Redesigning a minibinder against an archaeal helix-hairpin-helix protein

The starting design was a 94-residue minibinder that laid two helices against a helix-hairpin-helix domain-containing protein from a Candidatus Bathyarchaeota archaeon, possibly just one domain of that protein. All structures and outcomes here were computed, so they predict binding and do not measure it.

Target sequence: MKKELLLLVKLEGIGRVRARILHNAGLKTVSDLKKASMEKLTGLPFIGLRLAKKIKDQVGGFIKAEEWERLRKGEESEQKAITEY

Starting design: SYSEEEARIKKFLAEEASNLADEILDEDEDIDEDLLFELADLIINRGNISAREFAEEALRILEKMEEVHPELADNPDFQKVMEAVEEVAEALES

In silico complex, binder last:
């Protein structure tokens, strides 16, 4: 296992599969995760809004209130659109 | 347009499959990690293929997961996602 993956799996909620997903998206270090936007994190498979927030809390990253509200409201709108289709 | 509809279909299936995998990974189920990564890779690269191709490949992966992990036949969340993928694959085949 790559050294970078070993560091990522120490995060709560991040096992080997999610660590590989993050690493392949270019998020290889705690610093990368700290800088990453919530939109980038939640845009990856298997990483939902709650897990993305848990990651940011663990690495000391900031989540702007406007970004959080936008992501929350966007999730609600997509659920309504899916039921119509 | 046609491409907007295909993107919407793929996004719907990708979100359903991703939520399922999220639950599997959180519930400490012993699901084959390579199969889960194949599914993630399909979702990441969905823009490169048609909605029909996406649904067919997703179905193949889910069927393989059920074959390797027979307990998934009794998992209602898994079966719901497989049915959704199956329905889309059938609808787009013709």
């Amino acid at each position: 296992m790559k050294k970078e993956l070993l560091l990522l799996v120490k995060l709560e909620g991040i096992g080997r599969v999610r660590a590989r997903i993050l690493h392949n998206a270019g998020l290889k270090t705690v610093s990368d995760l700290k800088k990453a936007s919530m939109e980038k994190l939640t845009g990856l498979p298997f990483i939902g809004l709650r897990l993305a927030k848990k990651i940011k809390d663990q690495v000391g990253g900031f989540i702007k209130a406007e970004e959080w509200e936008r992501l929350r409201k966007g999730e609600e709108s997509e659920q309504k659109a899916i039921t119509e289709y | 347009s046609y491409s907007e509809e295909e993107a919407r279909i793929k996004k719907f299936l990708a979100e359903e499959a991703s939520n399922l995998a999220d639950e599997i990974l959180d519930e400490d189920e012993d699901i084959d990690e390579d199969l889960l990564f194949e599914l993630a890779d399909l979702i990441i690269n969905r823009g490169n293929i048609s909605a029909r191709e996406f649904a067919e490949e997703a179905l193949r992966i889910l069927e393989k997961m059920e074959e390797v992990h027979p307990e998934l036949a009794d998992n209602p969340d898994f079966q719901k996602v497989m049915e959704a993928v199956e329905e889309v694959a059938e609808a787009l085949e013709s």

The target presented a helical stretch containing Arg16, Val17, Arg18, Arg20 and Ile21, beside a loop bearing Pro45 and Phe46. The binder's first helix met the target's Phe46 through Ser18, Ala21 and Leu25, while its second covered the nonpolar surface from Val17 to that loop. Acidic binder residues formed salt bridges with the target's arginines. Each candidate was made from the running best, initially this design, and compared with it.

1. The first candidate combined E5W and L39W. The binder's Glu5 had no steady contact with the target, while its Leu39 rested against the target's Phe46. Computed binding went down, and the pair was dropped. No reliable pose emerged, so the new contacts could not be read. Tryptophan may have been too bulky at position 39, but the two replacements could not be judged separately.

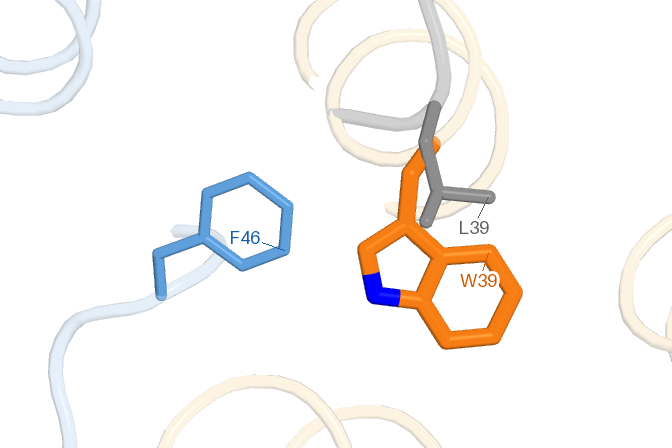
L39W beside the target's Phe46, with the old side chain in gray, the new one in orange and target residues in blue. Each close-up shows one of several predicted models, with close polar atoms joined by dashes; the text follows the consensus of the predictions, so the two can differ.

2. E5F changed only the binder's Glu5, which lay in the first helix without a lasting partner on the target. The candidate scored level with the starting design, which remained the running best. Phenylalanine found no steady partner either, suggesting that this position had little influence on the interface.

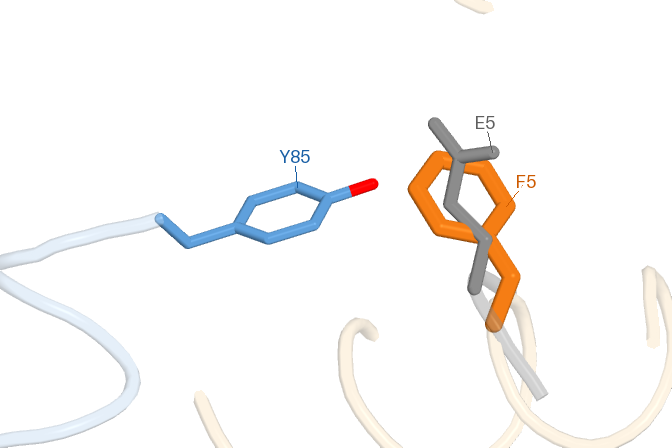
E5F, shown with the target's Tyr85.

3. D22E lengthened an acidic side chain in the first helix. The binder's Asp22 had formed a salt bridge and a backbone hydrogen bond with the target's Arg18. Computed binding went up sharply, and this became the running best. Glu22 gave up those contacts, instead lying against the target's Phe46 and hydrogen bonding to the backbone of Gly48. Glutamate probably fitted beside this loop more comfortably than aspartate, though that did not establish that its new contacts were essential.

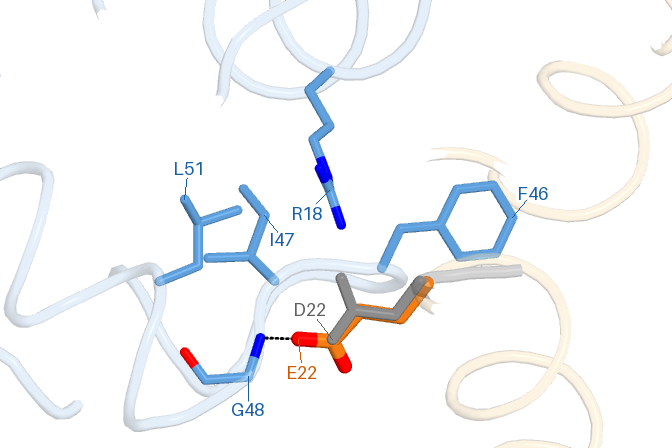
D22E among the target's Arg18, Phe46, Ile47, Gly48 and Leu51.

4. E22K reversed the charge of the binder's Glu22, which touched the target's Phe46 and Gly48. The candidate came out behind in the prediction, so glutamate stayed. Lysine still leaned on Phe46 but lacked the hydrogen bond to Gly48. Its positive charge was probably unwelcome so near the target's Arg18.

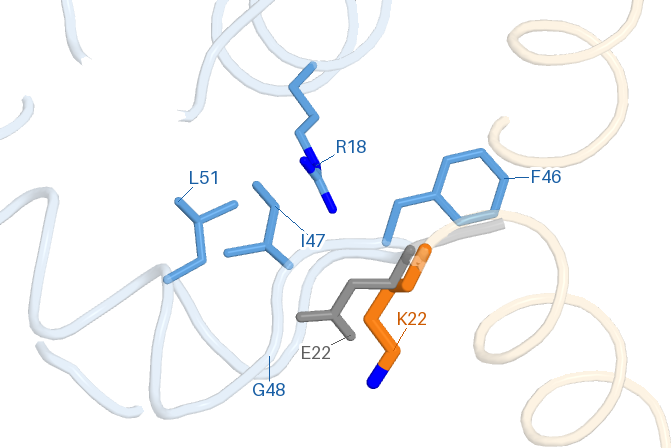
E22K, with the target's Arg18, Phe46 and Gly48 nearby.

5. A21G and I44W came together. The binder's Ala21, in the first helix, had packed against the target's Phe46, and its Ile44, in the second, against Pro45. The modelled interface improved, and both replacements were carried forward. Gly21 only grazed Phe46, whereas Trp44 spread across the target's Ala25, Leu44 and Pro45. The binder's Phe37 also gained contact with the target's Asn24. Broader nonpolar coverage was a plausible explanation, but neither replacement was tested alone.

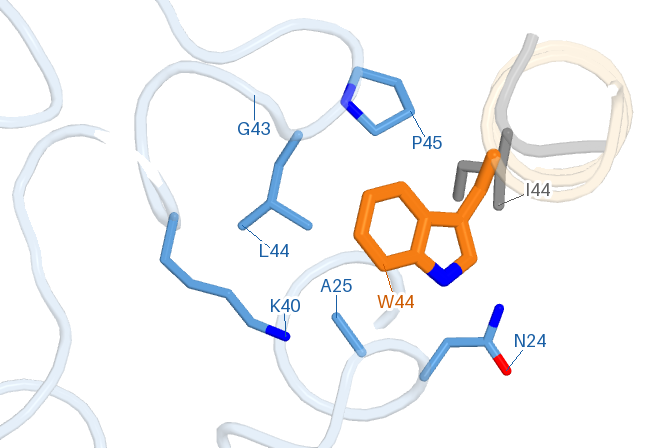
I44W, shown with target residues including Asn24, Ala25, Leu44 and Pro45.

6. L25Q and A40G altered the middle of the interface. The binder's Leu25 touched the target's Val17, Arg18 and Phe46, while its Ala40 nestled against Ile21, Pro45 and Phe46. This candidate scored far below the running best and was discarded. Polar Gln25 kept Val17 and Arg18 but lost Phe46, and Gly40 hardly reached any of alanine's partners. Thinner packing around Phe46 was the likely cause, perhaps compounded by glycine's tendency to loosen a helix.

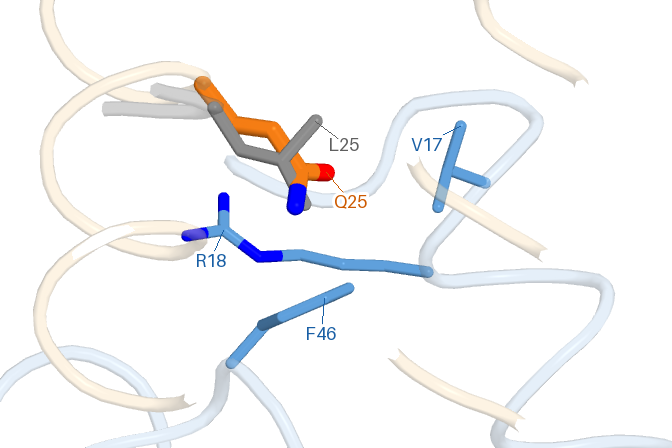
L25Q beside the target's Val17, Arg18 and Phe46.

7. L39F put an aromatic ring in the second helix, where the binder's Leu39 met the target's Phe46. Computed binding held steady, and leucine was retained. Phe39 touched the same target residue and no others, so the larger side chain apparently added nothing useful.

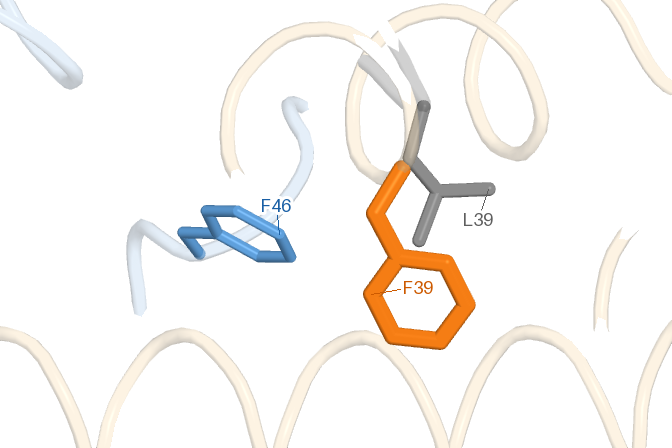
L39F next to the target's Phe46.

8. The next candidate paired D34R with A40V. The binder's Asp34 had a salt bridge to the target's Arg20, and its Ala40 sat against Ile21, Pro45 and Phe46. The modelled interface deteriorated, and neither replacement was kept. Arg34 had no stable partner, while Val40 retained alanine's contacts. Packing shifted around them: the binder's Leu36 lost the target's Val17, and its Phe37 moved from Ile21 and Asn24 to Val17. New contacts, from binder Trp44 to target Ile21 and binder Lys11 to target Glu78, did not compensate. Repulsion from Arg20, crowding by the branched valine, or both could have been responsible.

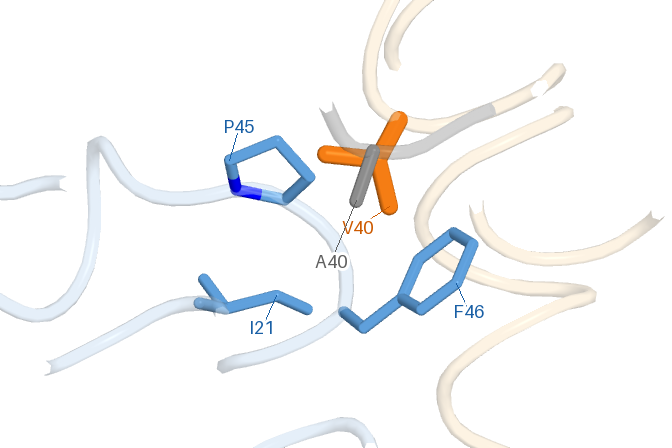
A40V against the target's Ile21, Pro45 and Phe46.

9. E22D, E33I, D41Y and W44M were made at once. The binder's Glu22 contacted the target's Phe46 and Gly48, and its Glu33 lay on Arg16 and Val17, forming a salt bridge with the arginine. Its Asp41 brushed the target's Asn24, and its Trp44 covered Ala25, Leu44 and Pro45. The candidate came out far behind in the prediction and was set aside. Asp22 returned to the target's Arg18, keeping Phe46 but losing Gly48. Ile33 touched only Val17, Met44 only Pro45, and Tyr41 nothing consistently. Undoing the favorable D22E replacement probably contributed, as might the lost salt bridge to Arg16.

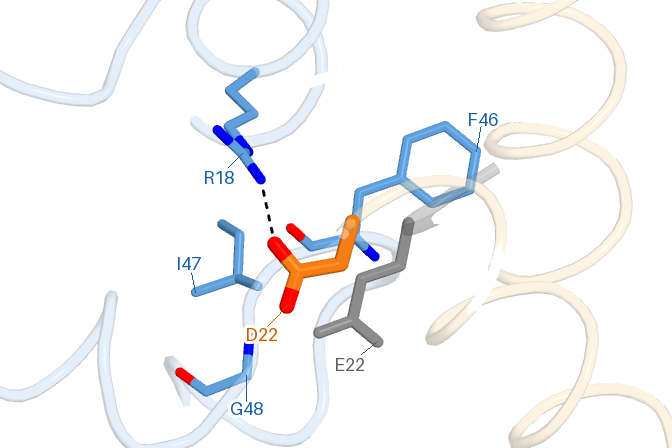
E22D with the target's Arg18, Phe46, Ile47 and Gly48.

10. E93D shortened the binder's Glu93, a loop residue near the end of the chain with no regular target contact. The candidate scored about the same as the running best and was not adopted. Aspartate kept the charge and likewise stayed clear of the target.

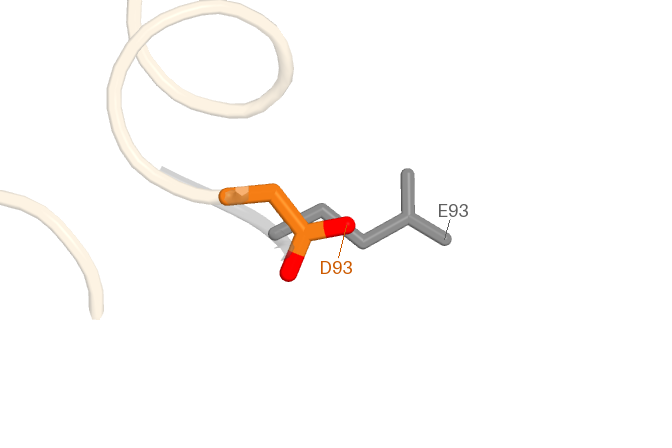
E93D, with no target residue close enough to be drawn.

11. I31L exchanged the binder's Ile31, in the loop between the two contacting helices, for its isomer. Isoleucine had no persistent contact with the target. The modelled interface was essentially unchanged, so the running best stood. Leucine made no steady contact either, as might be expected of such a conservative replacement.

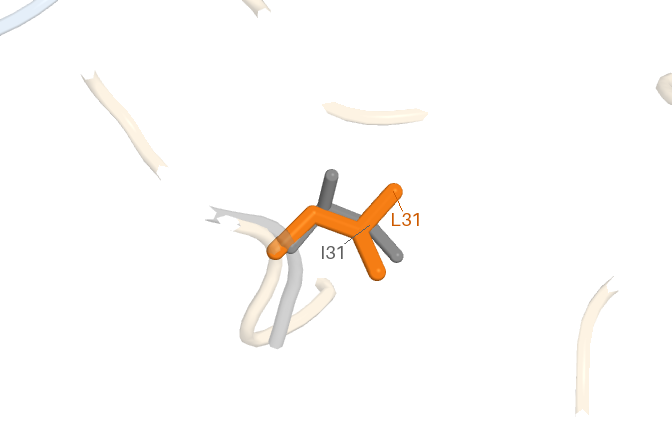
I31L, with no target residue near enough to appear.

12. This candidate carried E22I, E33Q, F37H and I43V. The binder's Glu22 met the target's Phe46 and Gly48, its Glu33 met Arg16 and Val17, its Phe37 met Arg20, Ile21 and Asn24, and its Ile43 met Pro45. Computed binding went down steeply, and all four were dropped. Ile22 kept only Phe46, Gln33 scarcely reached its partners, and His37 kept only Arg20, although Val43 still touched Pro45. The binder also lost the salt bridge from Asp34 to Arg20 and the packing of Ala40 on Pro45. Charge pairing and nonpolar coverage had eroded together, which probably explained the result without singling out one replacement.

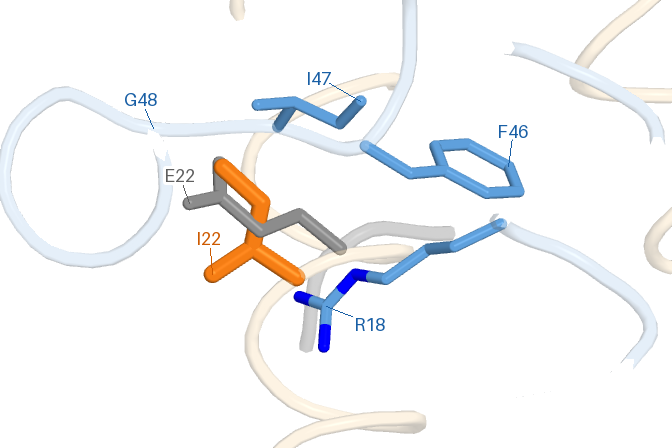
E22I near the target's Arg18, Phe46, Ile47 and Gly48.

13. D28Y, L36M, F37M and W44L were tried as a group. The binder's Asp28 lay in a loop without a steady target partner. Its Leu36 touched the target's Val17 and Phe46, its Phe37 touched Arg20, Ile21 and Asn24, and its Trp44 touched Ala25, Leu44 and Pro45. The candidate came out ahead in the prediction and became the running best. Met36 preserved leucine's contacts, Met37 traded Asn24 for Val17, and the binder's Glu33 gained a salt bridge to Arg20. Tyr28 made no lasting contact, and the binder's new Leu44 touched only Pro45, so tryptophan's wider reach was dispensable here. Flexible methionines may have molded better to the target's helix, although no replacement could be credited individually.

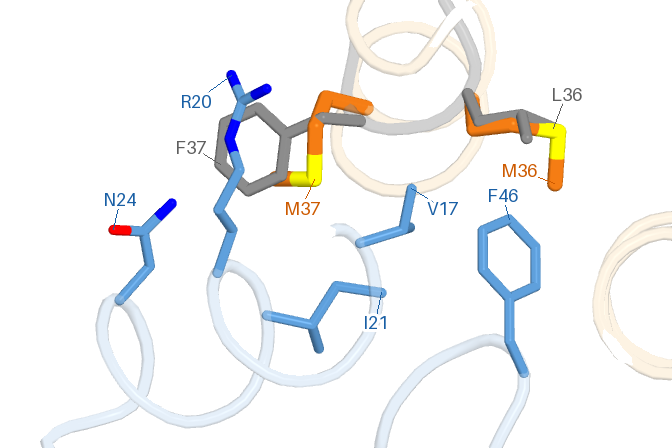
F37M and L36M with the target's Val17, Arg20, Ile21, Asn24 and Phe46.

14. D34Q and L39A changed two residues of the second helix. The binder's Asp34 paired with the target's Arg20, and its Leu39 lay against Phe46. Computed binding hardly moved, and the running best stayed. Gln34 had no steady partner and Ala39 only skimmed Phe46, suggesting that both original contacts were expendable. The binder's Glu33, which also paired with Arg20 in the running best, may have cushioned the loss of charge.

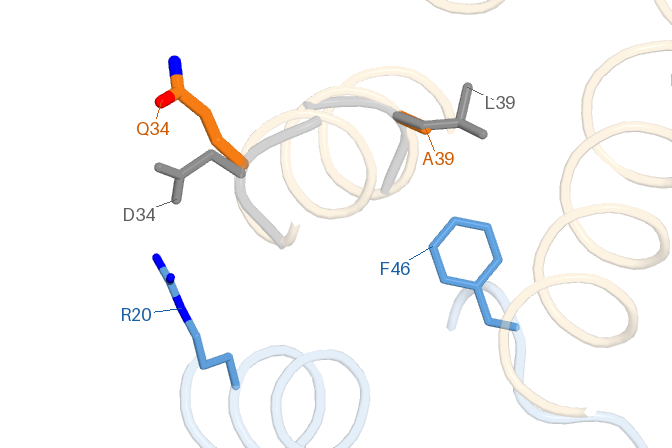
L39A and D34Q, shown with the target's Phe46 and Arg20.

15. E22G removed the side chain of the binder's Glu22, which rested on the target's Phe46 and hydrogen bonded to the backbone of Gly48. The candidate scored on a par with the running best, and glutamate was kept. Gly22 lost both contacts and made a backbone hydrogen bond with the target's Arg18. The contacts alone did not explain this tolerance. The earlier gain may have owed much to removing aspartate, or the intervening replacements may have made glutamate less important.

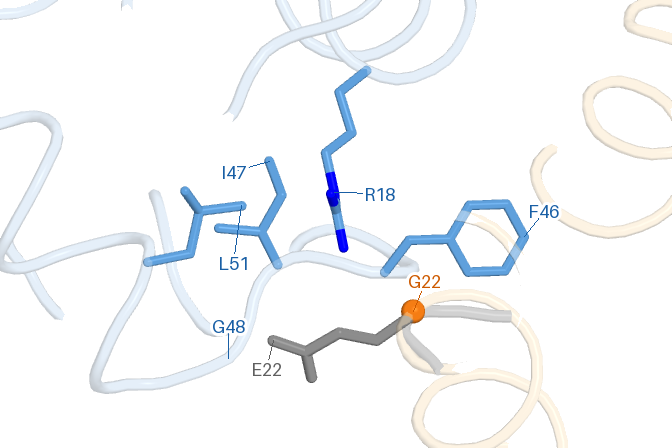
E22G, with target residues including Arg18, Phe46 and Gly48.

16. A17L enlarged the binder's Ala17, a first-helix residue in only glancing contact with the target's Phe46. The candidate finished neither ahead nor behind in the prediction, and alanine stayed. Leucine came no more firmly against Phe46, so its extra bulk presumably lay outside the interface.

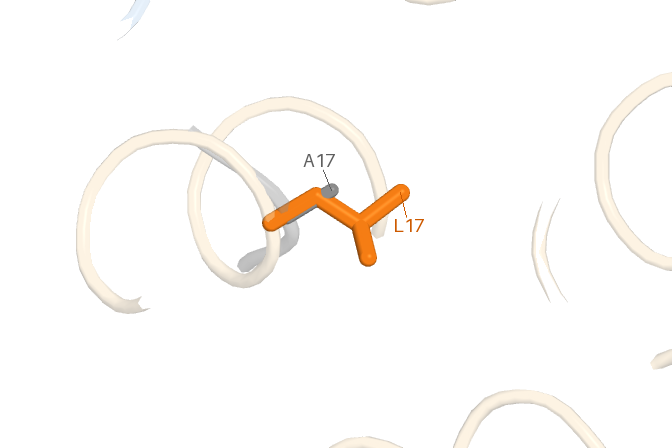
A17L, with no target residue within drawing range.

17. L25Y introduced a larger, partly polar side chain where the binder's Leu25 contacted the target's Val17, Arg18 and Phe46. The modelled interface deteriorated, so leucine remained. Tyr25 packed against the target's Gly15, Val17 and Arg18 and hydrogen bonded to the backbone of Arg16 and Val17. However, it lost Phe46, as glutamine had, and the binder's Glu33 lost its salt bridge to Arg20. Leucine's nonpolar link between Val17 and Phe46 seemed more valuable than added hydrogen bonds.

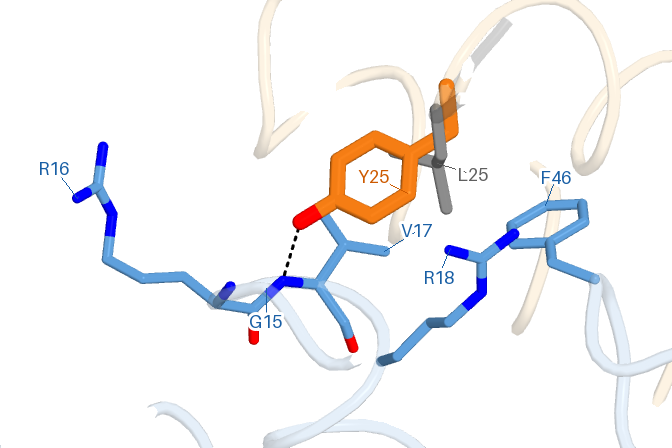
L25Y among the target's Gly15, Arg16, Val17, Arg18 and Phe46.

18. S18L, D26R, L39S and I43K spanned both contacting helices. The binder's Ser18 hydrogen bonded to the backbone of the target's Phe46, its Asp26 formed a salt bridge with Arg18, its Leu39 touched Phe46, and its Ile43 touched Pro45. The candidate scored far below the running best and was discarded. Its placement on the target was too uncertain to assign contacts. Positive charge facing Arg18, a lost hydrogen bond and polar groups over a nonpolar loop were all plausible causes.

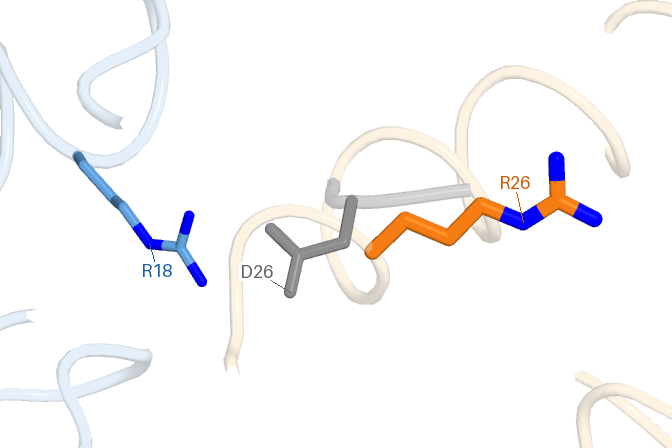
D26R beside the target's Arg18.

The overall best was candidate 13, which differed from the start by A21G, D22E, D28Y, L36M, F37M and I44L. Its interface was predicted with confidence, and its computed binding was far above that of the starting design.

Final design: SYSEEEARIKKFLAEEASNLGEEILDEYEDIDEDLMMELADLILNRGNISAREFAEEALRILEKMEEVHPELADNPDFQKVMEAVEEVAEALES

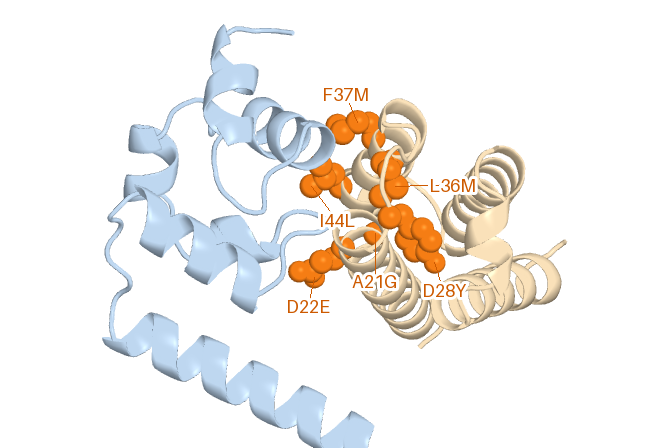
The whole final complex, with the target in pale blue, the binder in pale orange and side chains that differ from the start as orange spheres.

For this target, the predictions favored close nonpolar packing over Val17, Ile21, Pro45 and Phe46, bordered by acidic groups facing its arginines. On the binder, Leu25 linked the target's helix and loop, methionines at 36 and 37 covered Val17 and its neighbors, a small Ala40 sat at the center, and Ile43 and Leu44 enclosed Pro45. The binder's Asp26 paired with the target's Arg18, its Glu33 with Arg16 and Arg20, and its Ser18 with the backbone of Phe46. At binder position 22, glutamate was clearly preferred to aspartate or lysine, although glycine matched it in the final design.

The predictions disfavored tyrosine at binder position 25 and, more tentatively because the replacements came in groups, glutamine at 25, glycine or valine at 40, loss of the acid at 33 and positive charges facing the target's arginines. Binder positions 34 and 39 tolerated some change, while the single replacements at 5, 17, 31 and 93 offered no predicted gain.